Interviewer: The target is cytochrome c from Alphaproteobacteria: MAGLALAGAAITWAFAPSGGSDVRIAEGRALYAEHCAACHGANLEGQPNWKERLPSGRLPAPPHDETGHTWHHSDRQLIAITKHGPGALVPGYESDMPGFAGVLTDAEIEAVLAYIKSTWPEREHAFQEQRTRADPGP

The starting nanobody, numbered sequentially like the target, is: QVQLVESGGGLVQPRGSLRLSCAASGFISSFSFVSWYRQAPGKEREMVSTIFLKSGRTNYSDSVKGRFTISRDNAKNTVYLHMNSLKPEDTAVYYCNARSPADSPWGQGTQVTVSS

Modelled complex:
Amino acid sequence: MAGLALAGAAITWAFAPSGGSDVRIAEGRALYAEHCAACHGANLEGQPNWKERLPSGRLPAPPHDETGHTWHHSDRQLIAITKHGPGALVPGYESDMPGFAGVLTDAEIEAVLAYIKSTWPEREHAFQEQRTRADPGP
Amino acid sequence: QVQLVESGGGLVQPRGSLRLSCAASGFISSFSFVSWYRQAPGKEREMVSTIFLKSGRTNYSDSVKGRFTISRDNAKNTVYLHMNSLKPEDTAVYYCNARSPADSPWGQGTQVTVSS
């Protein structure tokens, strides 16, 4: 509902009474704080110098806010990365991010992603929704 | 400031078991999660298992899933790695790492050798 993905009409309804979306975002916030924030930042800011490789050759955890690249990915891609790590998209990619399949349920992963998306400005949110429409999944 | 000390490594026969300990000098529960890593000779360090300290949820790499169990004892400020059905491929130095927004200490490592 947030942002331009619903063509302005969604903006005019931002405060409509809703139990499901608000509850999911609140759940996602709590799950993010516990499972993601230590690496991706309590304010979604990522690690310092996240664009520069560590001595290991791996990249630090990137931001999940608008300054990072999370909003460039479809829902299918974000779910795959969260479940199985970044290697799910790029075979052979070495990462310190664990896969969360078996740690978080599918609904919990969706809740975390809903929280992350809820923090984005409208442009980034709309861009990501377009990515998702273009990549509807299996 | 918080120090982690691994122990429990050693030489073990194939199909044997070991329990590694990661003891913290302060409250282990002040961290978000603790992970075990291992590094075999000539290989990159890899994550083995993680425990999230508030929820108790756990994660395992595919290579150890079903054989290793991570657990914690908050009263003793200790995280354990219970290793069963050990294989020569499990031979490595095992390290624990705790993470919080403020601190990410590592232990010194403990050697596990599974005879071939």

Designer: Every structure and outcome here is a computed prediction, and none is a measurement.

Interviewer: The first step swaps the binder's Arg57 to Tyr, in CDR2. The arginine lies against target Val103, hydrogen-bonds to its backbone and forms a salt bridge with Glu108. Is the variant expected to keep, gain or lose binding?

Designer: Likely to lose it. No reliable binding pose emerges. A rigid, uncharged ring may be a poor substitute for a flexible, positive chain near Glu108.

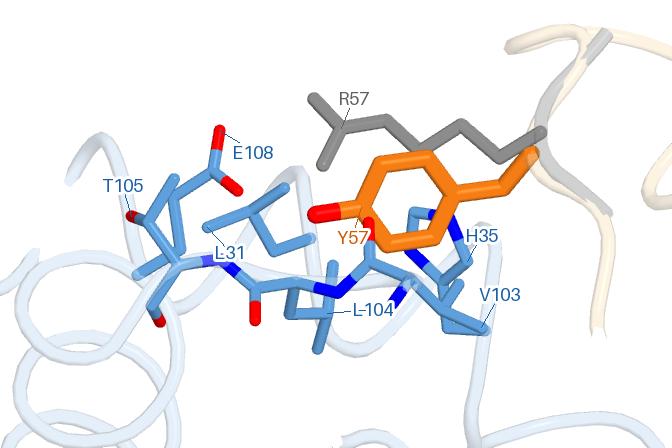
Arg57 to Tyr, laid onto the earlier pose near target Val103 and Glu108, with the old side chain gray, the new one orange and target residues blue. These views use one predicted model apiece and draw its polar contacts as dashes; the text follows the consensus of the predictions, so the two can differ.

Interviewer: Now Ser32 to Thr in CDR1, with Ser55 to Arg in CDR2. Ser32 grazes Glu34 and Ala38 on a target helix, and Ser55 hydrogen-bonds to Glu34. Does the pair hurt binding?

Designer: Yes, it is predicted to hurt, and the pose becomes uncertain. Arginine may be too long to replace serine's close hydrogen bonding, but I can't separate the two swaps.

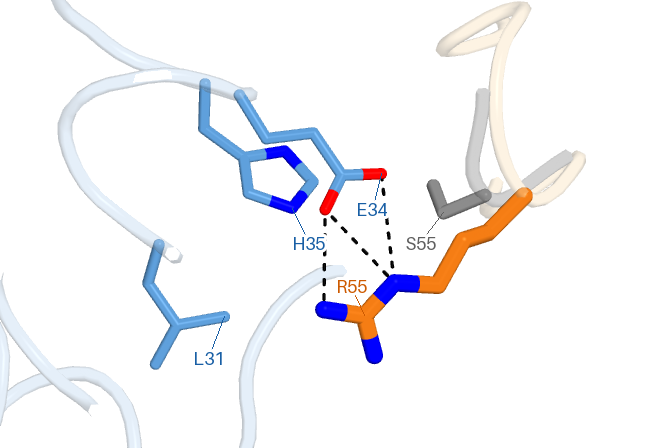
Ser55 to Arg, with target Leu31, Glu34 and His35.

Interviewer: Take Ser32 to Tyr alone, at that light contact with the helix. Gain or loss?

Designer: Seemingly a loss, with no dependable pose predicted. A light contact needn't mean spare room, and the ring may crowd the helix.

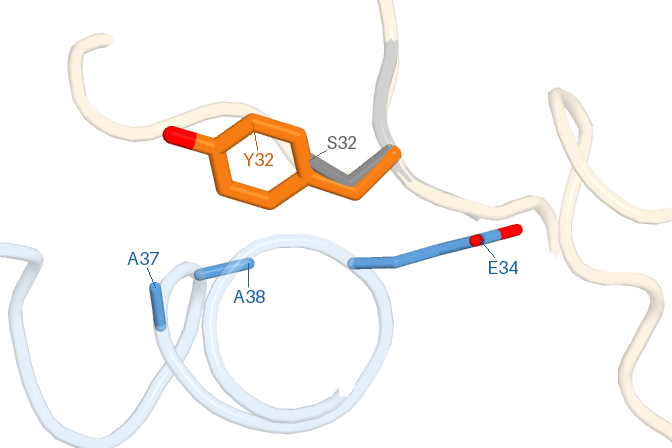
Ser32 to Tyr, laid onto the earlier pose beside target Glu34, Ala37 and Ala38.

Interviewer: The binder's Phe52, in CDR2, nestles against target His35, Phe100 and Val103. What is expected of Phe52 to Leu?

Designer: Likely a large loss of binding, and the nanobody can't be placed with confidence. Leucine is hydrophobic too, but probably lacks the broad, flat face needed to span those residues.

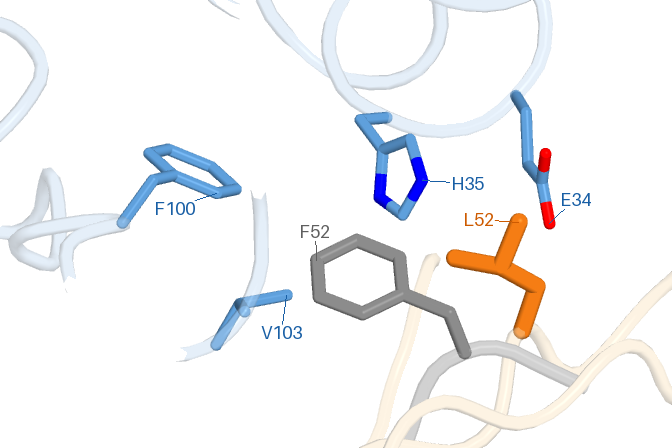
Phe52 to Leu, with target Glu34, His35, Phe100 and Val103.

Interviewer: In CDR1, Phe33 rests on target Cys39. Does Phe33 to Val hurt?

Designer: Yes, predicted binding falls, and no clear pose remains. Valine may be too short to reach the cysteine. The starting design is still the current lead.

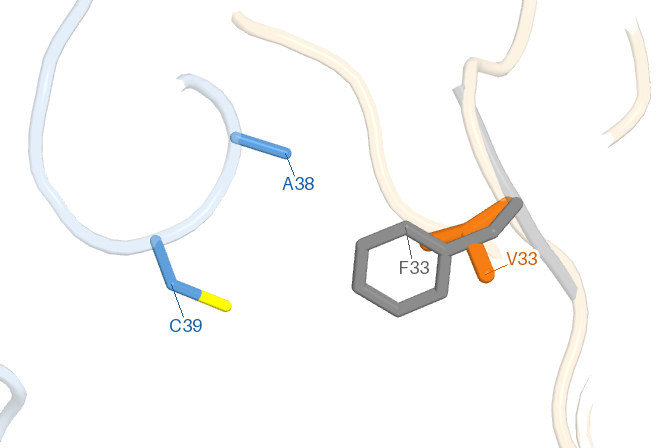
Phe33 to Val, laid onto the earlier pose near target Ala38 and Cys39.

Interviewer: Asn59, in CDR2, hydrogen-bonds to the backbone of Gly99 and leans on Val103, in a target loop. Is Asn59 to Ser a gain or a loss?

Designer: Seemingly a gain in predicted binding, so we carry it forward. Serine only brushes target Pro98, Gly99 and Val103, but contacts appear elsewhere: the binder's framework Met47 meets Asp96 and Pro98, and its Arg99 meets Cys39. The smaller side chain may let the surfaces settle closer.

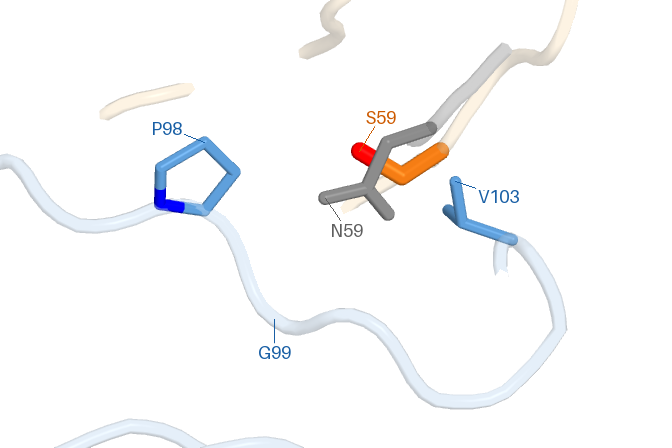
Asn59 to Ser, with target Pro98, Gly99 and Val103.

Interviewer: Its CDR2 neighbor Thr58 has little contact with target Gly102 and Val103. Should Thr58 to Ala keep, gain or lose binding?

Designer: Likely to gain, and it joins the current lead. Alanine makes the same faint contacts, so they don't explain the result. The binder's Thr50 now reaches target Pro98, perhaps through a small adjustment of the loop.

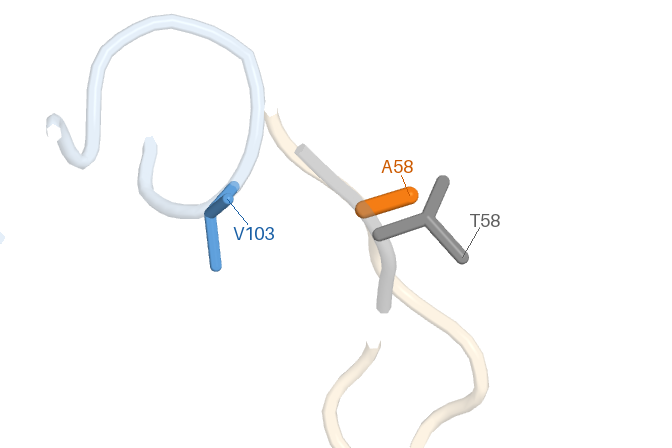
Thr58 to Ala, with target Val103.

Interviewer: In this new background, Arg57 still holds target Val103 and Glu108. Does Arg57 to Tyr hurt here?

Designer: Yes, badly, according to the prediction, and again there is no trustworthy pose. The neighboring swaps don't appear to make the ring any more welcome.

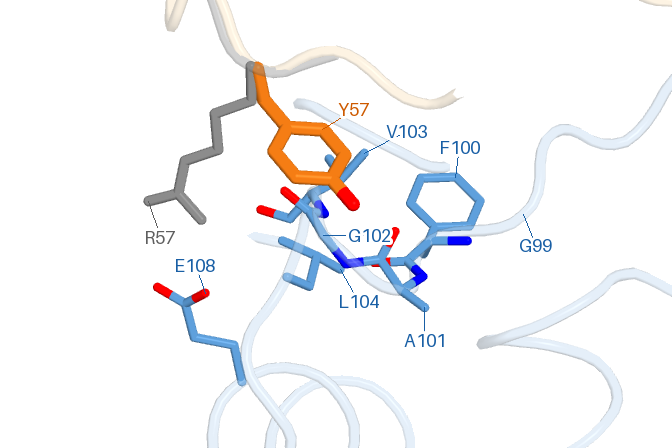
Arg57 to Tyr, laid onto the earlier pose beside target Gly99 through Leu104 and Glu108.

Interviewer: Ser32 still skims target Glu34 and Ala38. How do you see Ser32 to Glu?

Designer: Seemingly a heavy loss, without a settled pose in the prediction. Glutamate adds both length and a negative charge near Glu34, and either could be responsible.

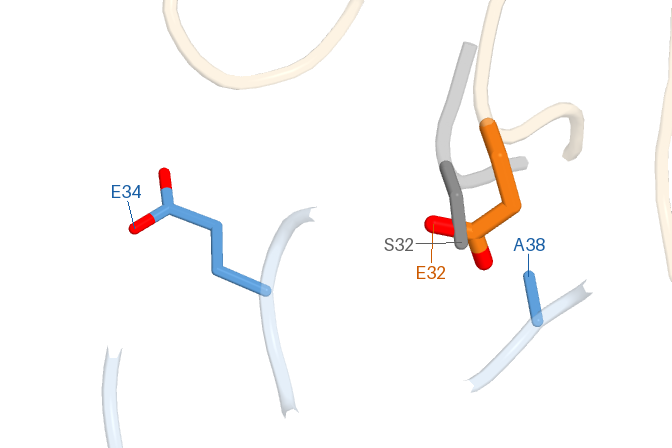
Ser32 to Glu, with target Glu34 and Ala38.

Interviewer: Now Ser32 to Thr, at that same spot, together with Pro101 to Met in CDR3. The proline sits against target Ala38. What is expected?

Designer: Likely to gain binding, and both enter the current lead. Thr32 lightly touches target Glu34, His35 and Ala38, while Met101 covers Ala38 and extends to Ala42. The binder's Phe33 also picks up Pro98. A flexible hydrophobic chain plausibly suits those alanines, but neither swap can take the credit alone.

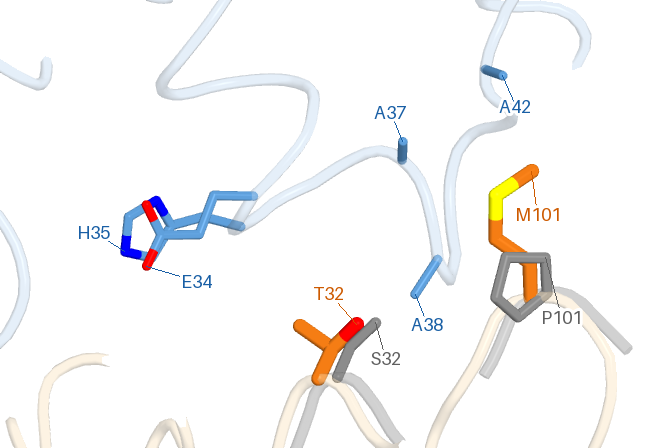
Pro101 to Met and Ser32 to Thr, with target Glu34, His35, Ala37, Ala38 and Ala42.

Interviewer: With Thr32 just touching that helix, does Thr32 to Leu hurt?

Designer: Yes, predicted binding drops sharply, and the pose is unresolved. Leucine is uncharged, so taken with tyrosine and glutamate, it suggests this position needs something small, perhaps with a hydroxyl.

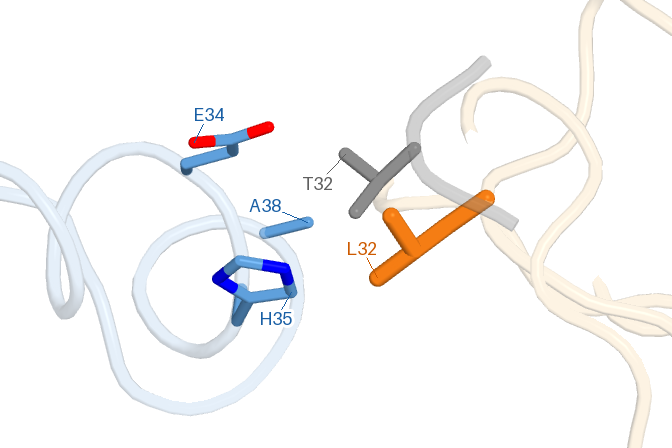
Thr32 to Leu, with target Glu34, His35 and Ala38.

Interviewer: In the current lead, the binder's Ser55 makes only glancing contact with target Glu34. Is Ser55 to Asp a gain or a loss?

Designer: Seemingly a large loss in predicted binding. Aspartate forms a hydrogen bond to target His35, but puts its negative charge close to Glu34. Repulsion probably outweighs the new bond.

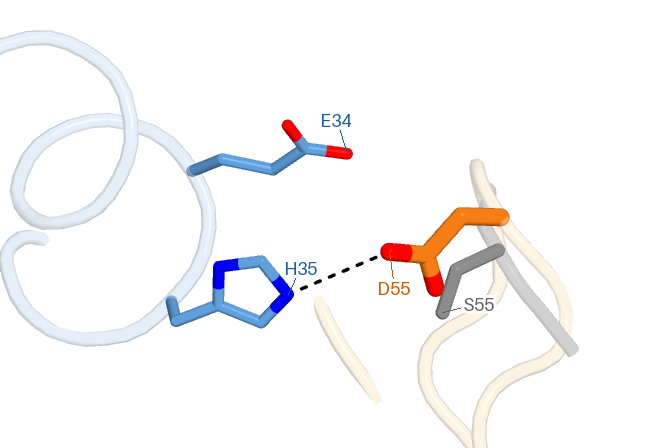
Ser55 to Asp, with target Glu34 and His35.

Interviewer: In CDR3, Ser100 grazes target Ala38, and Met101 lies over Ala38 and Ala42. What is expected of Ser100 to Trp with Met101 to Trp?

Designer: Likely to lose a great deal of binding. The pose shifts: Trp100 presses on target Asp96 and Met97 and hydrogen-bonds to the Asp96 backbone, while Trp101 moves onto Cys39. The binder's Glu44 meets target Glu94, but its Phe33 leaves Pro98 and its Arg45 loses a salt bridge with Asp96. Together, the rings seem to win new contacts by displacing a better arrangement.

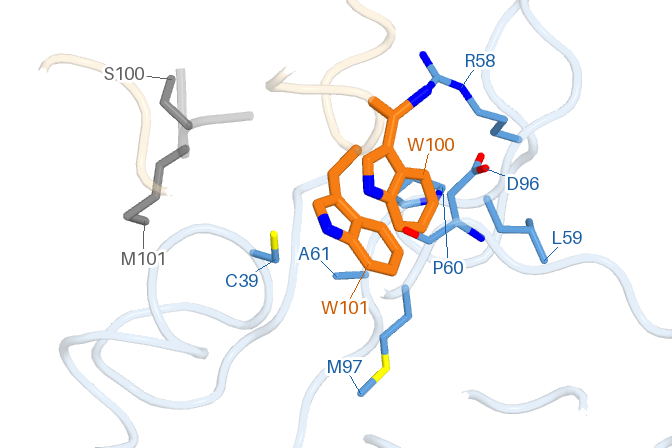
Ser100 to Trp and Met101 to Trp, with the old binder laid onto the new pose near target Cys39, Arg58, Asp96 and Met97.

Interviewer: The binder's Arg57 retains its packing and backbone hydrogen bond at target Val103, and its salt bridge with Glu108. Does Arg57 to Lys hurt?

Designer: No, it is predicted to help, and we keep it. Lysine stays against Val103 but makes neither the hydrogen bond nor the salt bridge, so the contacts don't explain the gain. Those bonds appear dispensable. What lysine shares with arginine, and tyrosine lacks, is a flexible chain with a positive tip.

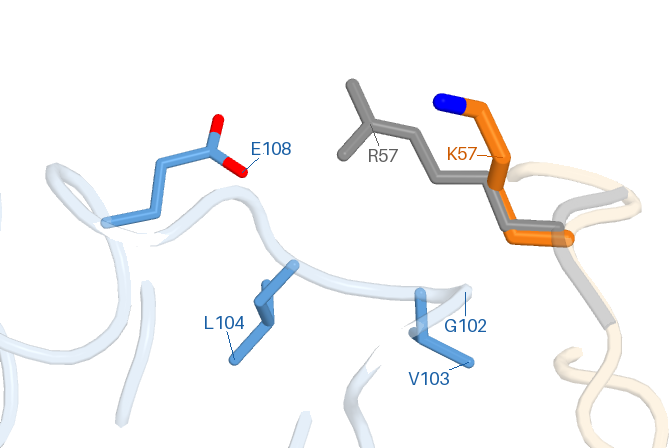
Arg57 to Lys, with target Gly102, Val103, Leu104 and Glu108.

Interviewer: The binder's Ser59 now hydrogen-bonds to the backbone of target Gly99. Gain or loss for Ser59 to Tyr?

Designer: Seemingly a severe loss, with no convincing pose predicted. Serine outdoes asparagine here and tyrosine falls far short, which suggests little room against the target loop.

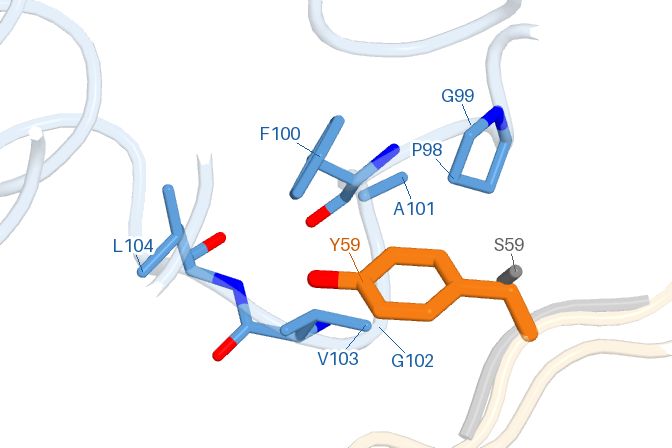
Ser59 to Tyr, laid onto the earlier pose beside target Pro98 through Leu104.

Interviewer: Which design comes out best overall?

Designer: The one combining Ser32 to Thr, Arg57 to Lys, Thr58 to Ala, Asn59 to Ser and Pro101 to Met. It is predicted to bind far better than the start, with a confidently modelled interface. Its sequence is: QVQLVESGGGLVQPRGSLRLSCAASGFISSFTFVSWYRQAPGKEREMVSTIFLKSGKASYSDSVKGRFTISRDNAKNTVYLHMNSLKPEDTAVYYCNARSMADSPWGQGTQVTVSS

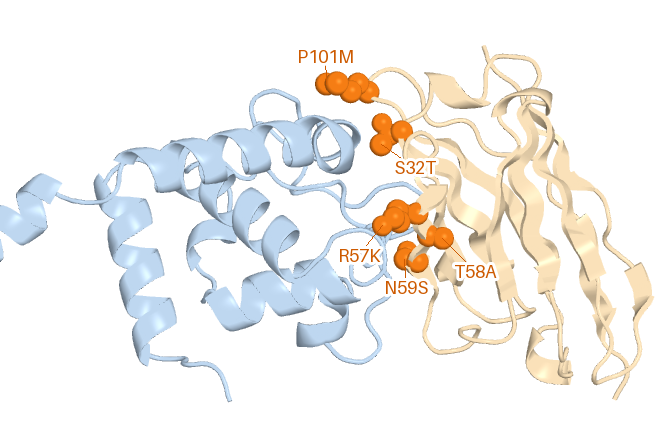
The final complex, with the target pale blue, the binder pale orange and side chains that differ from the start as orange spheres.

Interviewer: What does this target want from a binder?

Designer: The predictions favor hydrophobic cover over the helical patch from Glu34 to Cys39 and the loop from Asp96 to Val103. They favor large aromatics at binder positions 33 and 52, with Phe33 on target Cys39 and Pro98, and Phe52 on His35, Phe100 and Val103. The binder's Met101 suits target Ala37, Ala38 and Ala42, though its benefit is seen only alongside Thr32.

The framework contributes too, although no step varies it. Met47 lies along target Asp96, Met97 and Pro98, Tyr37 hydrogen-bonds to Asp96, and Arg45 makes a backbone hydrogen bond with target Arg58.

Elsewhere on the binder, the predictions favor serine or threonine at 32, serine at 55 and 59, alanine at 58, and a flexible positive chain at 57, preferably lysine. They disfavor bulk at 32 and 59, tyrosine at 57, smaller side chains at 33 and 52, paired tryptophans at 100 and 101, and acidic side chains facing the target's Glu34.